Designing a minibinder against an MmcQ/YjbR family protein

How does a small helical protein cover a surface where tryptophans and methionines lie among lysines, histidines and asparagines? It has to shield greasy side chains from water while leaving polar ones with partners, here across both strands and loops. The target is a predicted DNA-binding protein of the MmcQ/YjbR family from Sharpea.

Target sequence: MAQEDIFNRKKANIKKLIAYGFIKKGDCYFYKRYFFDDAFYCIVEVSDHVACHVYDASFNEEYALIHSSLSKGTYISQVRESYQALLEDIVTHCFDDQLFVYNQTMRIAKWIEDNYHLKPEFPWKTNQHAIYRHQDNKKWITIIMYIERSKISKGEGMCEVMNVKAPPADVDRLILEEGIYECYHMNKKNWVSIILDDTLEDSRIEELLQQSYLLTKSSKK

Starting binder sequence: MTLVERFRAQETEAEAIDLLFAYFAQRYEEAVDAGRDSRANLDRIFAEMFENYSKVEEIFERKARQ

The predicted pose of the binder on its target:
Amino acid sequence: MAQEDIFNRKKANIKKLIAYGFIKKGDCYFYKRYFFDDAFYCIVEVSDHVACHVYDASFNEEYALIHSSLSKGTYISQVRESYQALLEDIVTHCFDDQLFVYNQTMRIAKWIEDNYHLKPEFPWKTNQHAIYRHQDNKKWITIIMYIERSKISKGEGMCEVMNVKAPPADVDRLILEEGIYECYHMNKKNWVSIILDDTLEDSRIEELLQQSYLLTKSSKK
Amino acid sequence: MTLVERFRAQETEAEAIDLLFAYFAQRYEEAVDAGRDSRANLDRIFAEMFENYSKVEEIFERKARQ
Repeated sequence: MAQEDIFNRKKANIKKLIAYGFIKKGDCYFYKRYFFDDAFYCIVEVSDHVACHVYDASFNEEYALIHSSLSKGTYISQVRESYQALLEDIVTHCFDDQLFVYNQTMRIAKWIEDNYHLKPEFPWKTNQHAIYRHQDNKKWITIIMYIERSKISKGEGMCEVMNVKAPPADVDRLILEEGIYECYHMNKKNWVSIILDDTLEDSRIEELLQQSYLLTKSSKK
Repeated sequence: MTLVERFRAQETEAEAIDLLFAYFAQRYEEAVDAGRDSRANLDRIFAEMFENYSKVEEIFERKARQ
């Protein structure tokens, strides 16, 4: 596992980068830091992505063993721990969370946390799909996907889409509303897809979410 | 034992959903590690997961009616 995966779902904050000690060079921000008793240094480059390179300080040569799964032992483990701590410090002070692409998605995720006290689950290394589920019965309330728009409509490009459960009697009526479509992947009789591009008002999406929440909640007999 | 048979063997729907979640997360990561990580192939793995979620629901709805 690459230590640099810590930057996944993070967005650099330019003011925080500068305050931390990053220096602007062209379109990039650079930071050099010695670690592990100055035996190594890291160069961190921030642009539209984050690149990190580790060097042996004595030879100014790239230290490829930092990433090698074949290299084991107390020394390399300690070097990796020191490197990980450096990267964690940079993330904490210089980066903000960016779990989703669309602003509406982030607002809806906040609403879910405030009202249901649920955080998204990301079962994969990438942020392709976020799952929200009841903690007692594990049933899915909603899944948020980053997919090709053509999977639900005739548009081009990528979009964020939320699947929610709906009463079967309502599905045919719901998919007639702009912004609501036949469900991508899940059972089309019980689920619909909602595009999260501000076509629907937040309050409408919240109503549909609350319906899915209640439909998937444990029933008591 | 087939995946569906494993779902039926679970005592609760929650256990079957956790099994489904773990199984397809592993299939996804195995495909990535093997270099079989085309968008079409990863989408197929997700499609299979969603189909099996419906099967879990059907299995446990049936059990609840007994």

All structures and outcomes here are predictions from a model, and none has been checked by experiment. The 66-residue binder meets the target with helices 2 and 3. Each variant makes one edit to the baseline, the best binder so far, and is compared with it.

What happens with glutamine in place of Tyr53? This helix 3 tyrosine rests against the target's Trp140 and Met186 and hydrogen-bonds to the Trp140 backbone.

Prediction: The variant ranks far worse, and no reliable binding arrangement emerges. Glutamine can form hydrogen bonds, but probably cannot replace the ring's reach and broad surface.

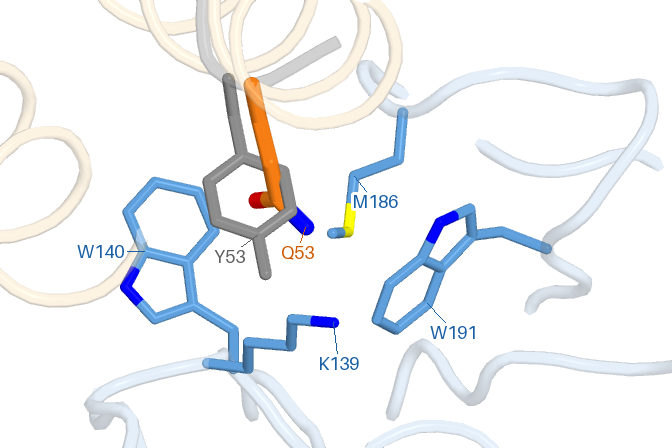
Glutamine (orange) in place of binder Tyr53 (gray), with target Lys139, Trp140, Met186 and Trp191 in blue. Here and below, any dashes link polar atoms that lie close in one sampled model; some don't hold up in repeat predictions, and the text doesn't count them.

And phenylalanine in place of Tyr53? The edit keeps the ring that meets target Trp140 and Met186 and removes the hydroxyl.

Prediction: Affinity is expected to decrease sharply, and the binder's placement is again uncertain. Together, the two variants suggest that this position needs both the ring and its hydrogen bond, so tyrosine stays.

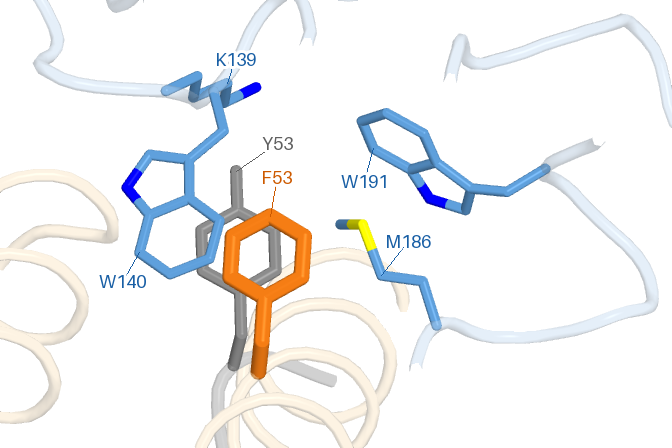
Phenylalanine in place of binder Tyr53, beside target Trp140 and Met186.

What about tryptophan in place of Tyr28, a helix 2 residue that lies against target Trp124 and hydrogen-bonds to Thr126?

Prediction: The ranking is essentially unchanged, and the baseline stands. Tryptophan keeps the Trp124 contact without the hydrogen bond, while binder Phe21 gains target Arg133. Either ring seems to serve.

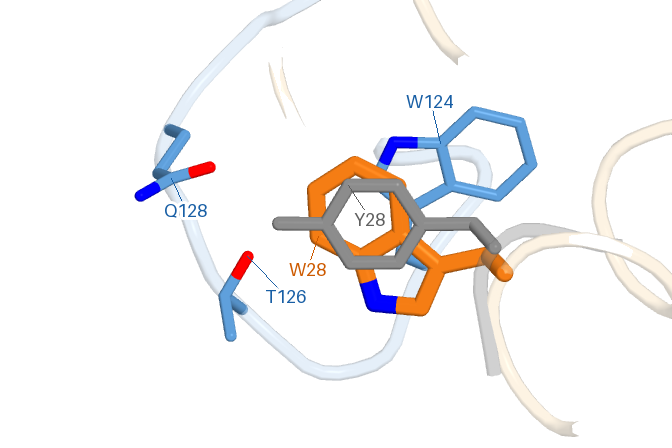
Tryptophan in place of binder Tyr28, with target Trp124, Thr126 and Gln128.

On helix 2, Asp18 forms a salt bridge with target Arg133. How does tryptophan in place of Asp18 fare?

Prediction: It ranks worse and is dropped. The modelled complex is too uncertain to interpret, but depriving the arginine of its negative partner is a plausible cost.

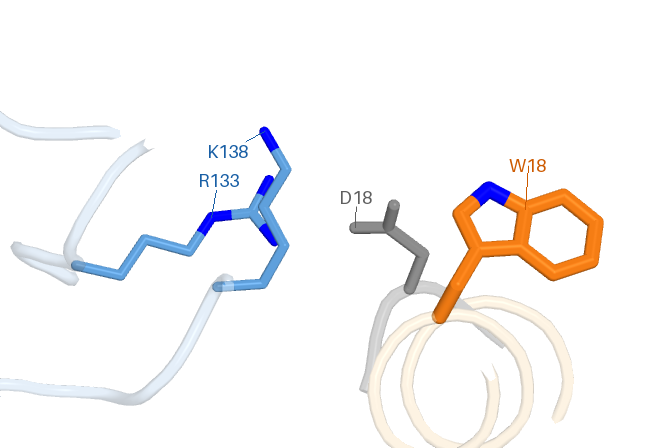
Tryptophan in place of binder Asp18, near target Arg133 and Lys138.

What follows from glutamine in place of Ala14, where helix 2 meets the target's Asn137 and Lys138?

Prediction: Computed affinity holds about level, so alanine remains. Glutamine touches only Lys138. Elsewhere, gains such as a hydrogen bond from binder Glu57 to target Trp191 may offset losses such as binder Asp18's salt bridge.

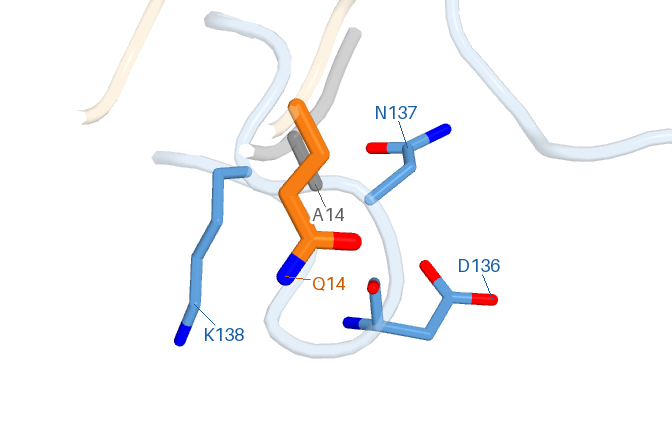
Glutamine in place of binder Ala14, with target Asp136, Asn137 and Lys138.

Asp43, on helix 3, only grazes the target's Lys151, Tyr184 and His185. What does asparagine in place of Asp43 do?

Prediction: The variant ranks worse, with no trustworthy placement. Such faint contacts do not explain the result, though the negative charge may attract Lys151 from a distance.

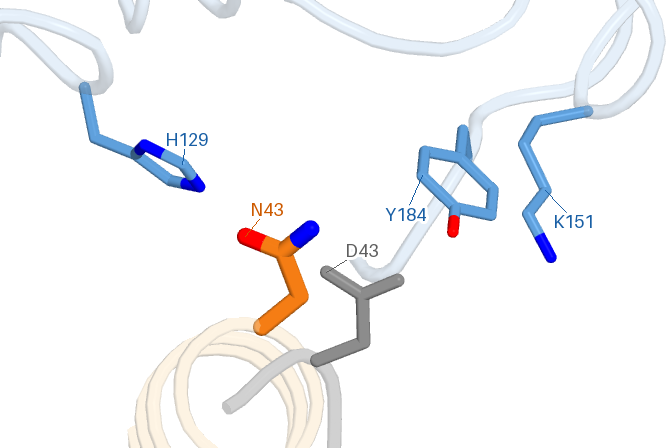
Asparagine in place of binder Asp43, near target His129, Lys151 and Tyr184.

How about proline in place of Arg39, a helix 3 residue that just brushes target Glu148 and Met158?

Prediction: Modelled affinity decreases greatly, and the binder finds no well-defined position. Proline lacks the backbone hydrogen that a helix uses for bonding, so the damage may be to the binder's own shape.

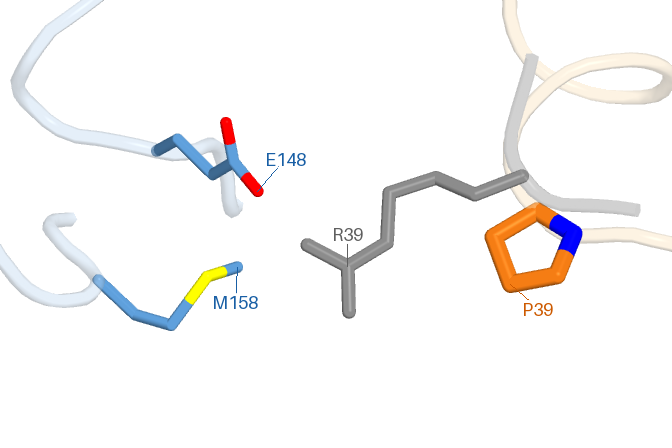
Proline in place of binder Arg39, with target Glu148 and Met158.

Ile45, also on helix 3, has no consistent contact with the target. What comes of leucine in place of Ile45?

Prediction: This variant ranks better and becomes the baseline. Leu45 reaches target Trp124, and binder Phe21 trades target Pro123 for Arg133. Binder Leu20 and Met49 lose contact with target Trp140 and Trp124, respectively. Leucine branches farther from the backbone than isoleucine, which probably suits both the helix and the approach to Trp124.

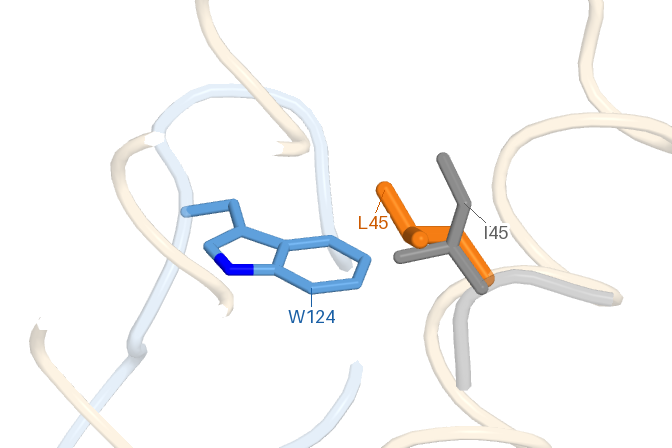
Leucine in place of binder Ile45, beside target Trp124.

What is the effect of valine in place of Ala47, where helix 3 sits against target His185?

Prediction: Expected affinity decreases, and alanine is kept. Valine touches the same histidine, so the contacts offer no explanation. Its lower preference for helices may contribute.

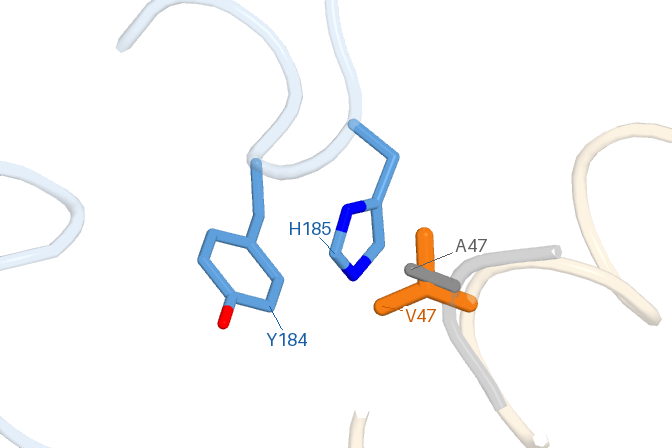
Valine in place of binder Ala47, with target Tyr184 and His185.

On helix 3 of the baseline, Phe46 touches target Pro123, Trp124, Asn127 and His129. How does leucine in place of Phe46 compare?

Prediction: Computed affinity increases, and the edit is carried forward. Leucine keeps Trp124 and His129, gives up the other two and adds target Met145. Binder Leu20 and Met49 regain their lost tryptophan contacts, suggesting that the smaller side chain lets its neighbours settle against the target.

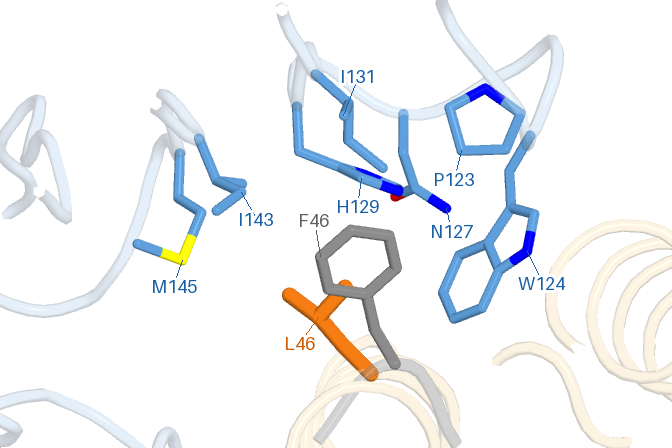
Leucine in place of binder Phe46, among target Pro123, Trp124, Asn127, His129 and Met145.

What happens with phenylalanine in place of Leu20, which leans from helix 2 onto target Trp140?

Prediction: It ranks far worse, so leucine stays. The ring still meets Trp140, but binder Met49 no longer does, and binder Leu45 and Leu46 both lose target Trp124. The extra bulk probably disturbs the seating of helix 3.

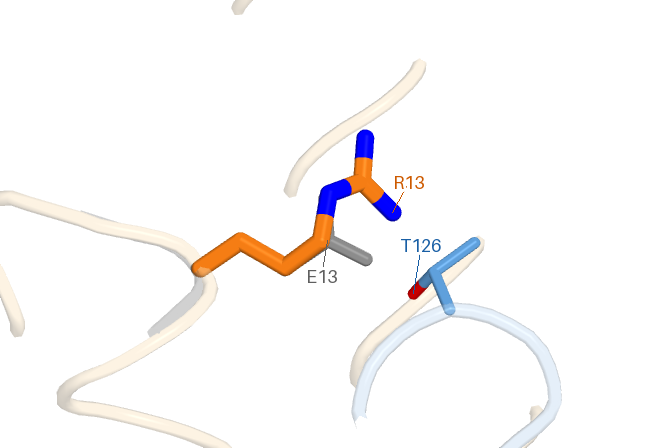
Phenylalanine in place of binder Leu20, with target Trp124 and Trp140.

Glu13, on helix 2, lies against target Lys139. What about arginine in place of Glu13?

Prediction: There is a large decrease in predicted affinity. The binder sits differently, with the arginine only skimming target Thr126. Repulsion from the target's Lys138 and Lys139 is a likely cause.

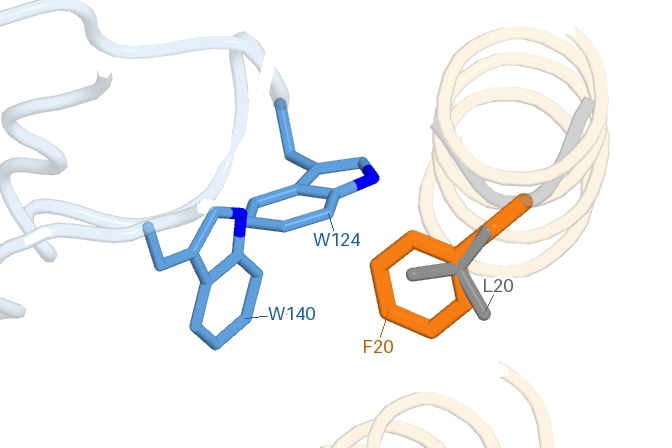
Arginine in place of binder Glu13, with target Thr126 and the old binder overlaid on the new pose.

Phe50 extends from helix 3 to the target's Trp140, Ile143, Met145, His185 and Met186. Where does leucine in place of Phe50 rank?

Prediction: It ranks far better and is the new baseline. Leucine retains all five partners and adds target Tyr184. Binder Glu51 now hydrogen-bonds to target His185 and binder Ser54 meets target Asn187, although binder Leu20 loses Trp140. Leucine seems to fit this largely hydrophobic patch more comfortably, bringing nearby polar groups within reach.

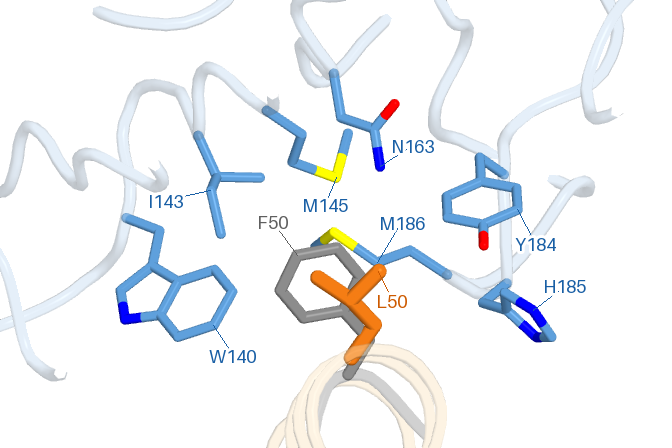
Leucine in place of binder Phe50, among target Trp140, Ile143, Met145, Tyr184, His185 and Met186.

What does isoleucine in place of Glu57 do? This helix 3 glutamate forms a salt bridge with target Lys165, and both touches and hydrogen-bonds to target Trp191.

Prediction: Modelled affinity decreases steeply, and glutamate is retained. The binder shifts position, and isoleucine finds no lasting partner. The lost polar bonds probably anchor this part of the helix.

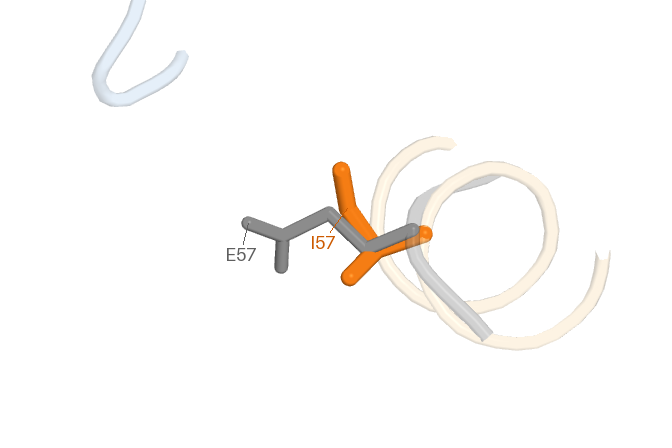
Isoleucine in place of binder Glu57, with the old binder overlaid on the new pose and no target residue near enough to draw.

And valine in place of Ile17, a helix 2 residue lying along target Lys138 and Lys139?

Prediction: The two rank about equally, so the baseline is unchanged. Valine keeps only Lys138, and binder Glu13 loses its salt bridge to Lys139. Rearranged packing by binder Leu20, Phe21 and Met49 may compensate.

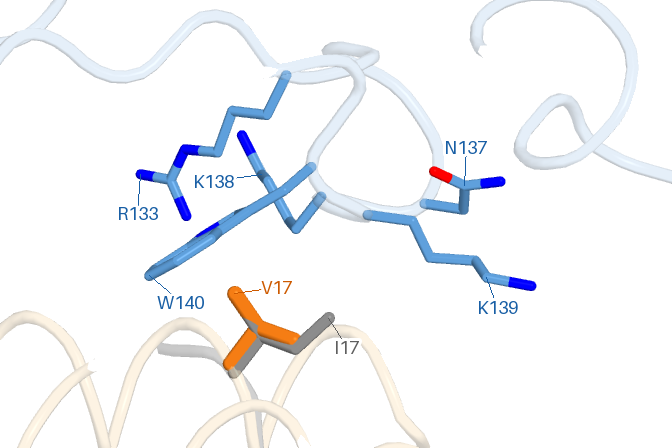
Valine in place of binder Ile17, near target Lys138, Lys139 and Trp140.

The best design overall has leucine in place of each of Ile45, Phe46 and Phe50. It ranks far better than the start, and its interface is predicted with confidence.

Final binder sequence: MTLVERFRAQETEAEAIDLLFAYFAQRYEEAVDAGRDSRANLDRLLAEMLENYSKVEEIFERKARQ

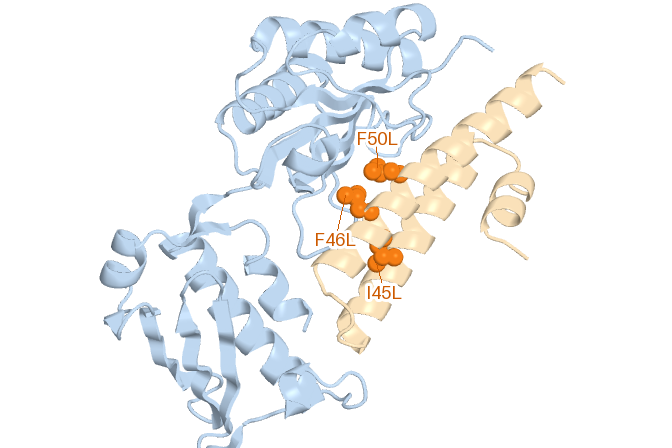
The final complex, with the target pale blue, the binder pale orange and the side chains that differ from the start as orange spheres.

What, then, does this target want? The predictions favor medium-sized hydrophobic side chains along binder helix 3: Leu45 and Leu46 against target Trp124, and Leu50 among target Trp140, Ile143, Met145 and Met186. Aromatic rings have to be judged site by site. Leucine outranks phenylalanine at binder positions 20, 46 and 50, yet position 53 prefers tyrosine with its hydroxyl, and position 28 accepts tyrosine or tryptophan.

Around that core, the predictions favor acidic binder residues facing the target's positive charges: Glu13 with Lys139, Asp18 with Arg133, Glu57 with Lys165, and perhaps Asp43 with Lys151. In the binder, they tolerate glutamine at 14 and valine at 17, but weigh against removing or reversing those negative charges, valine at 47 and proline at 39.